Scientist: The site on this target, an archaeal ArsR family transcriptional regulator, mixes leucines, glycine and alanine with lysines, arginines and acidic residues. How does a minibinder cover the nonpolar surface while accommodating the charges?

The target sequence is MLFVSEEALKKLGFVLASKYRVEIVRQLALSPMTPSQIARRTGIHISHVSLTLRDLAKENIVRCVNPERKKGRLYILTDTGKWIAKRVMMMKK

The starting binder, 84 residues long, is QLSKKEIKLIKKRKKLLKDFIRFWKENNRRNEEAARRYAAGGGAGGDDDDDDAPAPPPPPPTYTQEEFVEDVIPVFLLALLELQ

Predicted structure:
């Protein structure tokens, strides 16, 4: 049985309050992706994708697996991000 | 009959939900205001005729109140019930 903390709920609320955060978390639940891949799949402007990923990374919801590269930075969900993604995938669109 | 522990948990859940709704309302209001300014061109639009700088991207979309109530809140509520 999984117990949910206040911190986890606040991060879930943080994601749920933004359509961009929801959509990016959904995409990363499918596979690791670069910002360009996310932008192409979602139609979100690349500048918004980049800023949204930065915010999600600050909250430890996503992580860049190759931060030393300037191009082709690949993002994944953390364990917290996977927990959030399960709930986001339950949303009606 | 509810124990003191159960009463504390109910109050904590109510507070977290209230805080989430307040957070969403304030964020949504800011984004709607930004969208109105973008649509009106009021930010900096009047003096850019000679500048070929790319147009700024539109502000992030917001949830309607119906979307928030029907799509967002149920997800948060289900997670909130798992709080220990």
């Amino acid at each position: 049985m999984l117990f949910v903390s206040e911190e986890a709920l606040k991060k879930l609320g943080f994601v749920l309050a933004s359509k961009y955060r929801v959509e990016i978390v959904r995409q990363l639940a499918l596979s690791p992706m670069t910002p360009s891949q996310i932008a192409r799949r979602t139609g979100i402007h690349i500048s918004h994708v980049s800023l949204t990923l930065r915010d999600l990374a600050k909250e430890n919801i996503v992580r860049c697996v190759n931060p030393e590269r300037k191009k082709g930075r690949l993002y994944i969900l953390t364990d917290t991000g996977k927990w959030i993604a399960k709930r986001v995938m339950m949303m009606k669109k | 009959q509810l124990s003191k522990k159960e009463i504390k948990l109910i109050k904590k859940r109510k507070k977290l939900l209230k805080d989430f709704i307040r957070f969403w309302k304030e964020n949504n209001r800011r984004n709607e205001e930004a969208a109105r300014r973008y649509a009106a061109g009021g930010g900096a639009g009047g003096d850019d005729d000679d500048d070929d700088a790319p147009a700024p991207p539109p502000p992030p979309p917001t949830y309607t109140q119906e979307e928030f109530v029907e799509d967002v809140i149920p997800v948060f509520l289900l997670a909130l019930l798992e709080l220990q």

Colleague: It starts with two helices and the proline-rich loop between them against the site. Every structure and binding outcome here is computed, and none is measured. Each candidate is built on the running best, and its replacements carry forward only if it ranks higher.

Scientist: Tell me whether N27D with Q84P improves the binder's predicted affinity.

Colleague: Yes, predicted affinity improves, so both carry forward. In the first helix, N27 only grazes target A17, whereas D27 forms a salt bridge with target R21. At the tail, proline gives up glutamine's packing on target F3 and just brushes target V4. The new charge pair may explain the gain, but neither replacement is tested alone.

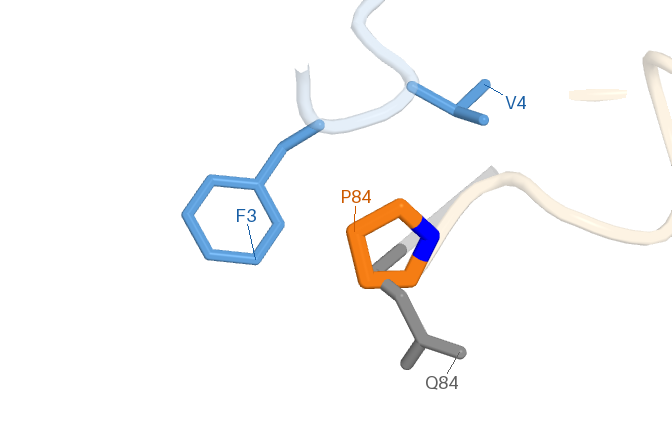
Q84P beside target F3 and V4, with the old side chain gray, the new one orange and target residues blue. In every panel, a dashed line is a polar contact in that particular model; the description keeps to bonds found in a majority of the models.

Scientist: True or false: with A79E and P84E, the binder is predicted to bind less well than the running best.

Colleague: True, it is expected to bind less well. In the second helix, glutamate turns A79's light contacts into packing on target L12, W83 and R87. It also forms a salt bridge with that arginine, but binder E82 loses its own, suggesting an exchange with no net benefit. E84 restores tail contact with target F3.

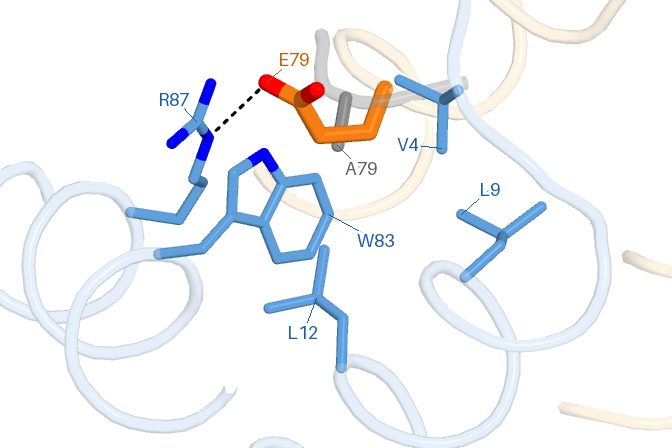
A79E among target V4, L9, L12, W83 and R87.

Scientist: How should the candidate with P60L and P84I rank against the running best?

Colleague: Below it in predicted binding. Leucine in the loop rests on target Y20 and H48 as proline does, and I84 reaches target F3. Binder K12 loses its salt bridge to target E6. Proline restricts the backbone, so removing two may cost useful rigidity.

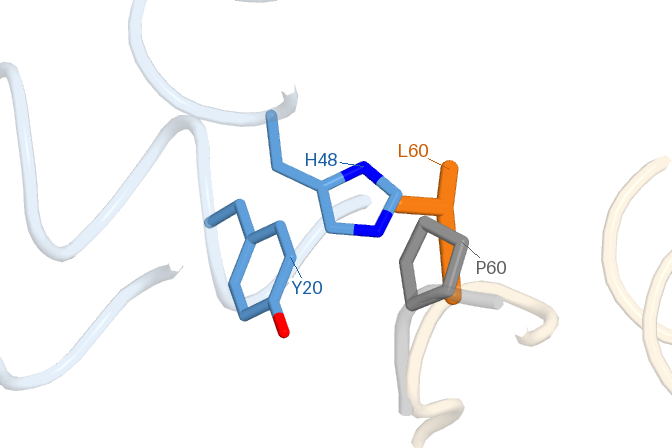
P60L beside target Y20 and H48.

Scientist: Explain briefly how K12R with E82D changes binding.

Colleague: Modelled binding stays about the same, so neither is kept. Arginine in the first helix preserves the salt bridge to target E6. The shorter D82 still meets target V4 but no longer pairs with target R87, which suggests that bridge is dispensable here.

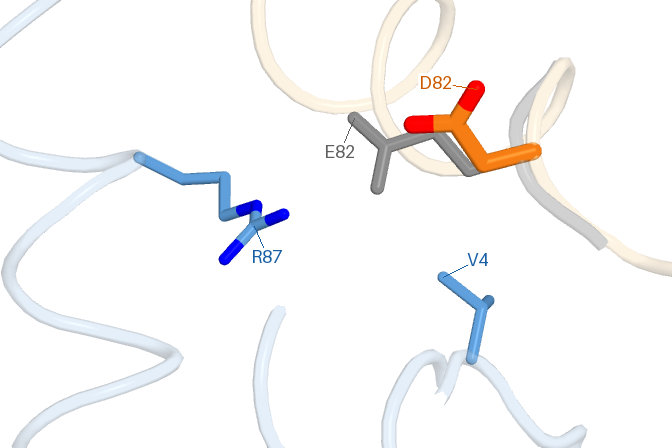
E82D with target V4 and R87.

Scientist: Do F23Q and L80M improve affinity?

Colleague: No, predicted affinity drops. F23 in the first helix lies against target F14 and A17, while glutamine only skims target G13 and F14. M80 in the second helix engages target L9 more than leucine does, but binder L83 loses that contact. Exchanging an aromatic face for a polar amide plausibly contributes.

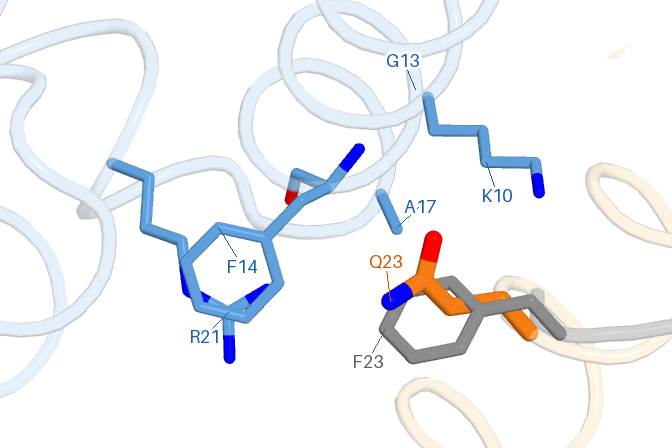
F23Q near target G13, F14 and A17.

Scientist: True or false: with F76L and E82I, the binder no longer matches the running best.

Colleague: True, it is predicted to bind far less well. In the running best, F76 covers target L9, G13 and L16, and E82 pairs with target R87. With both second-helix positions replaced, the binder cannot be placed reliably, so there are no new contacts to interpret.

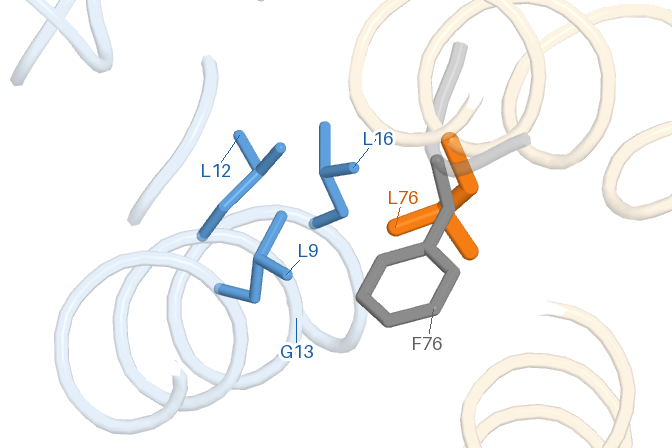
F76L with target L9, L12, G13 and L16.

Scientist: Where does A79R with L83F rank?

Colleague: Far below the running best in computed binding. Unlike the small alanine, R79 presses against target L12, W83 and R87, putting two positive charges close together, and binder E82 loses its bridge. Near the tail, F83 trades target V4 for target E6. Crowding and repulsion are plausible causes.

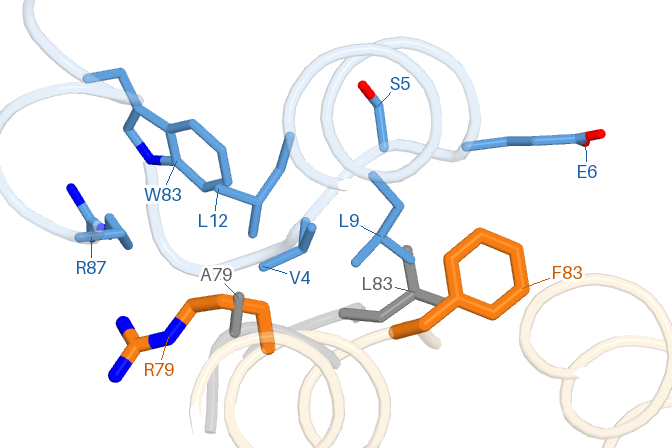
A79R and L83F with target V4, E6, L9, L12, W83 and R87.

Scientist: What do F20L and D71N do to binding?

Colleague: They boost predicted binding, and both join the running best. In the first helix, L20 keeps phenylalanine's contact with target G13 but exchanges target L16 for A17. Binder L16 gains target L9, and binder F23 shifts from target A17 to K10. Position 71 stays only lightly against the target's C-terminus. With contacts both gained and lost, the cause is unclear.

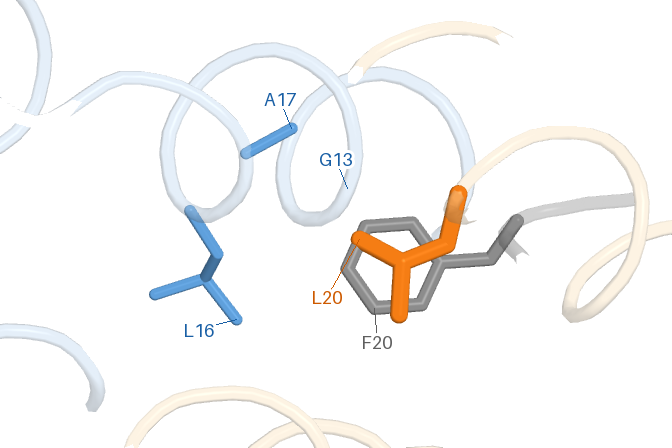
F20L beside target G13, L16 and A17.

Scientist: Tell me whether D27W with L80Y improves affinity.

Colleague: No, modelled affinity drops sharply. D27 now hydrogen-bonds to target S18 in the running best; tryptophan keeps the packing there but loses the bond. Binder R30 also loses its salt bridge to target D55. Y80 makes fuller contact with target L9 than leucine, apparently without compensating.

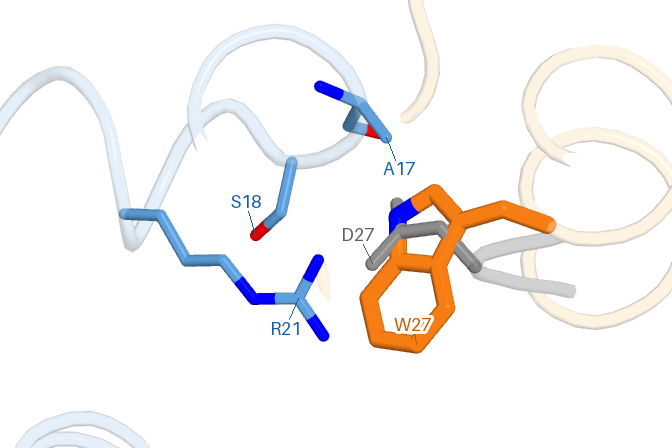
D27W beside target A17, S18 and R21.

Scientist: True or false: K12H with P61F leaves the binder short of the running best.

Colleague: True, predicted binding is weaker. H12 adds a hydrogen bond to target E6, and F61 extends beyond proline's partners, target K19 and Y20, to E23 and I44. However, binder P58 loses its backbone hydrogen bond to target H48, and binder P60 leaves target Y20. The ring may unseat the neighbouring loop.

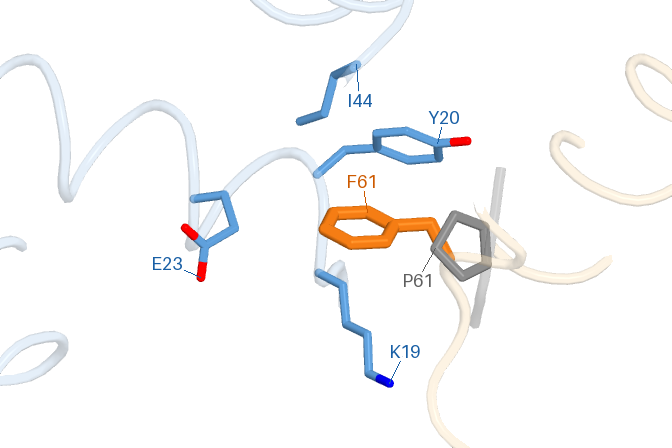
P61F with target K19, Y20, E23 and I44.

Scientist: How should T62S with Y63F be ranked?

Colleague: Above the running best in predicted binding, so both loop replacements are kept. S62 loses threonine's backbone hydrogen bond to target K19. F63 retains tyrosine's contacts with target A17, S18 and K19 and adds target M91. A ring without the hydroxyl may suit that methionine, although serine's share is unknown.

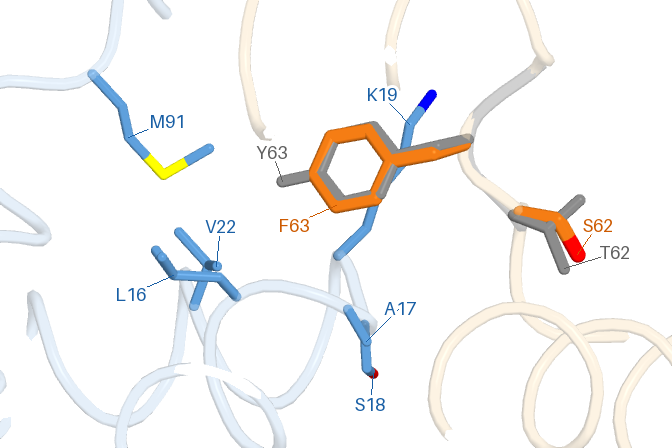
Y63F and T62S near target A17, S18, K19 and M91.

Scientist: Explain how L20N with A79L changes binding.

Colleague: It severely erodes predicted binding. Beforehand, L20 covers target G13, and A79 sits lightly by target L9, L12 and R87. The candidate has no trustworthy bound arrangement, so a misplaced amide at 20 or excess bulk at 79 remains conjecture.

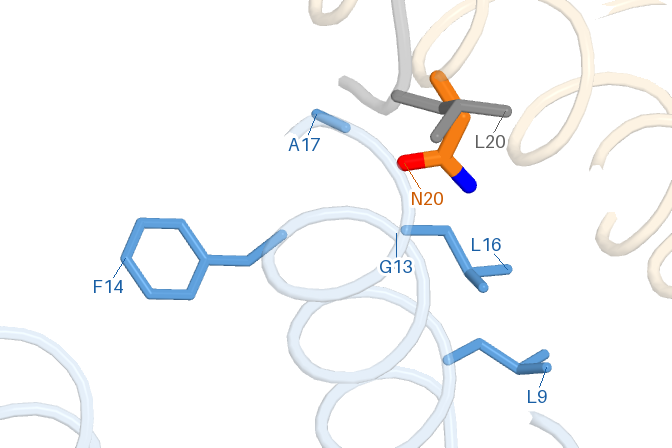
L20N with target G13, L16 and A17.

Scientist: Does affinity improve with F63P and A79M?

Colleague: No, computed affinity falls steeply. Of phenylalanine's partners, proline retains only target K19. M79 packs against target L12 and R87, which alanine merely brushes, while binder V75 loses target L16 and R87. Both the missing ring and a displaced second helix could contribute.

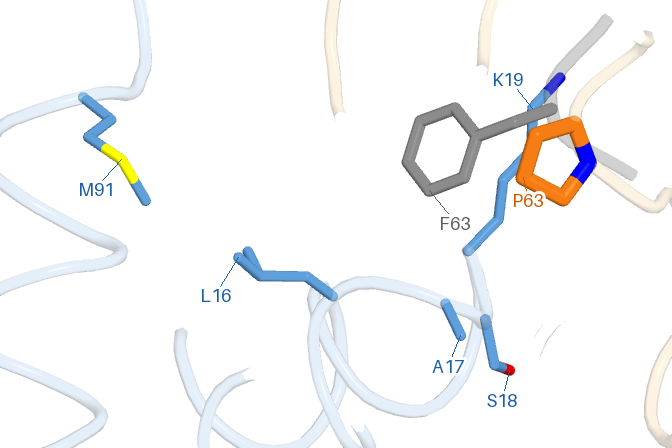
F63P beside target A17, S18, K19 and M91.

Scientist: True or false: with V72A and L80F, the binder no longer binds as well as the running best.

Colleague: True, and the predicted loss is large. A72 in the second helix still meets target L16, with less side chain to offer. F80 settles on target L9, while binder F63 trades target M91 for V22 and binder L83 leaves target E6. Shrinking one position while enlarging another may upset the helix's fit.

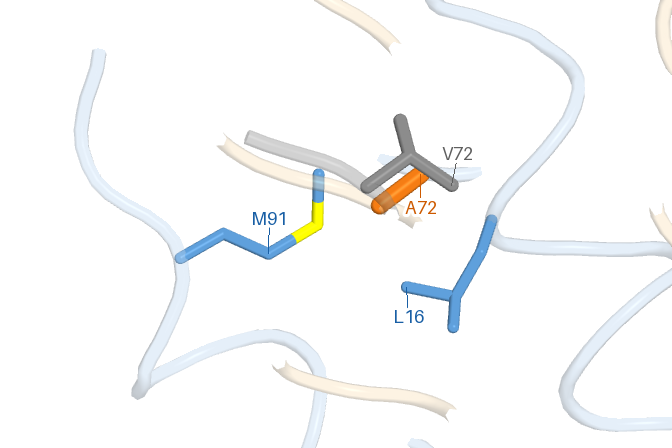
V72A near target L16 and M91.

Scientist: Where should the candidate with D27Q and F76I stand?

Colleague: Far below the running best in modelled binding. Q27 rests on target A17 without aspartate's hydrogen bond to target S18. F76 spans target L12, G13 and L16, but isoleucine reaches only the last, and binder L20 also leaves target G13. Glycine exposes a flat stretch of helix that a ring may cover better than a branched side chain, consistent with the F76L candidate.

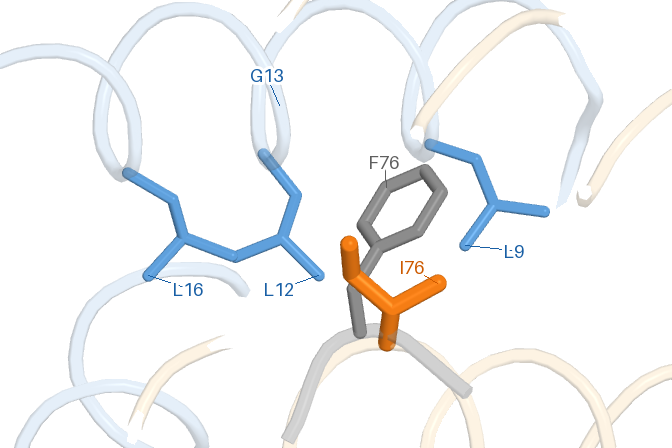
F76I with target L9, L12, G13 and L16.

Scientist: Briefly, how do P61A and L80W change binding?

Colleague: They erode predicted binding. A61 makes a backbone hydrogen bond to target Y20 in place of proline's packing on target K19 and Y20. W80 leans on target L9 more than leucine does, and binder F76 shifts from target L12 to L9. Lost loop packing or added bulk could be responsible.

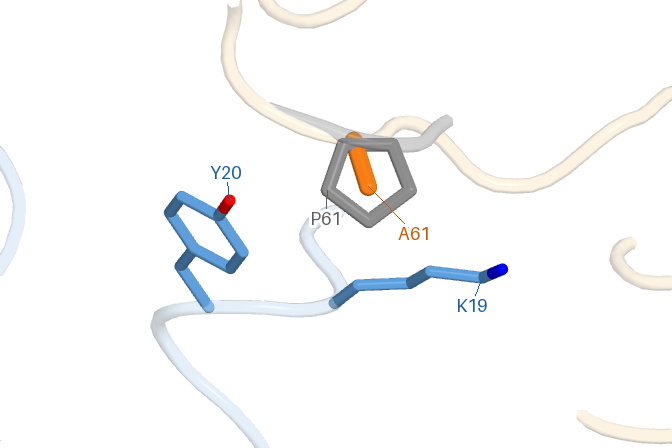
P61A beside target K19 and Y20.

Scientist: Tell me whether K12E with F23W improves affinity.

Colleague: No, expected affinity drops. E12 puts a negative charge beside target E6, where lysine offers a positive one. W23 keeps phenylalanine's partners, target K10, G13 and F14, but binder D27 and R30 lose their polar bonds to target S18 and D55. Repulsion and a shifted first helix are both plausible.

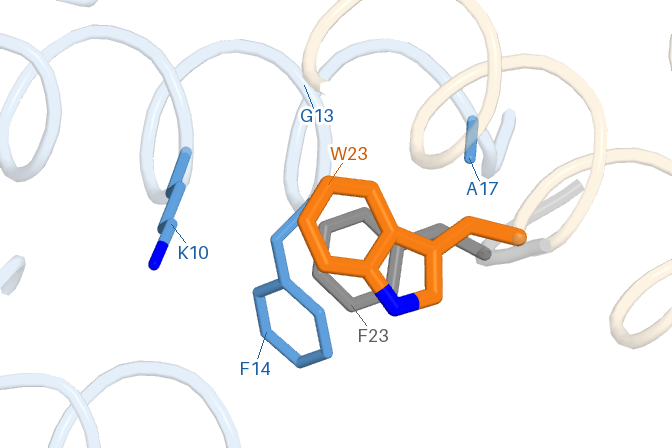
F23W with target K10, G13, F14 and A17.

Scientist: True or false: with L20V and D27N, the binder falls behind the running best.

Colleague: False; it is predicted to bind about as well, and the running best stands. Valine covers target G13 as leucine does. N27 stays against target S18 without the hydrogen bond, which cautions against crediting the earlier gain to aspartate alone.

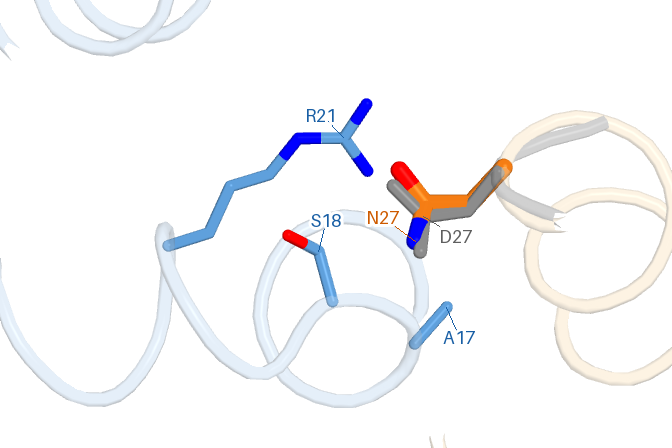
D27N beside target A17, S18 and R21.

Scientist: Which design is best overall?

Colleague: The one carrying F20L, N27D, T62S, Y63F, D71N and Q84P. Its predicted binding is far better than the starting binder's, and its interface is modelled with confidence.

Its sequence is QLSKKEIKLIKKRKKLLKDLIRFWKEDNRRNEEAARRYAAGGGAGGDDDDDDAPAPPPPPPSFTQEEFVENVIPVFLLALLELP

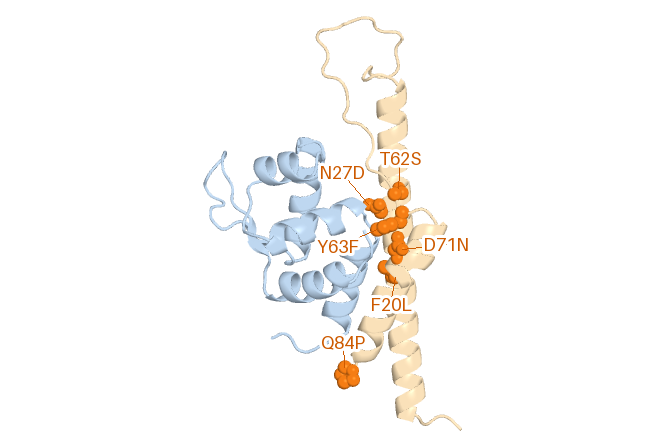
The final complex, with the target pale blue, the binder pale orange and side chains that differ from the start as orange spheres.

Scientist: What does this target want from a binder?

Colleague: The predictions favor nonpolar cover over the helix carrying target G13 and L16, though paired replacements make each positional preference an inference. On the binder, that means phenylalanine at 23 and 76, leucine or valine at 20, and the retained valines at 72 and 75. In the loop, they favor prolines at 60 and 61 against target Y20, and phenylalanine at 63 reaching target M91.

Around that core, the favored designs put lysine or arginine at binder 12 near target E6, and aspartate or asparagine at 27 near target S18. Binder R30, E67 and E82 pair with target D55, K19 and R87, though the last bridge seems optional.

Avoid polar amides at binder 20 and 23, losing the rings at 63 and 76, and like charges facing target E6 or R87. Keep alanine at 79 and leucine at 80: every candidate enlarging either is predicted to bind worse, even when the larger side chain makes fuller contact.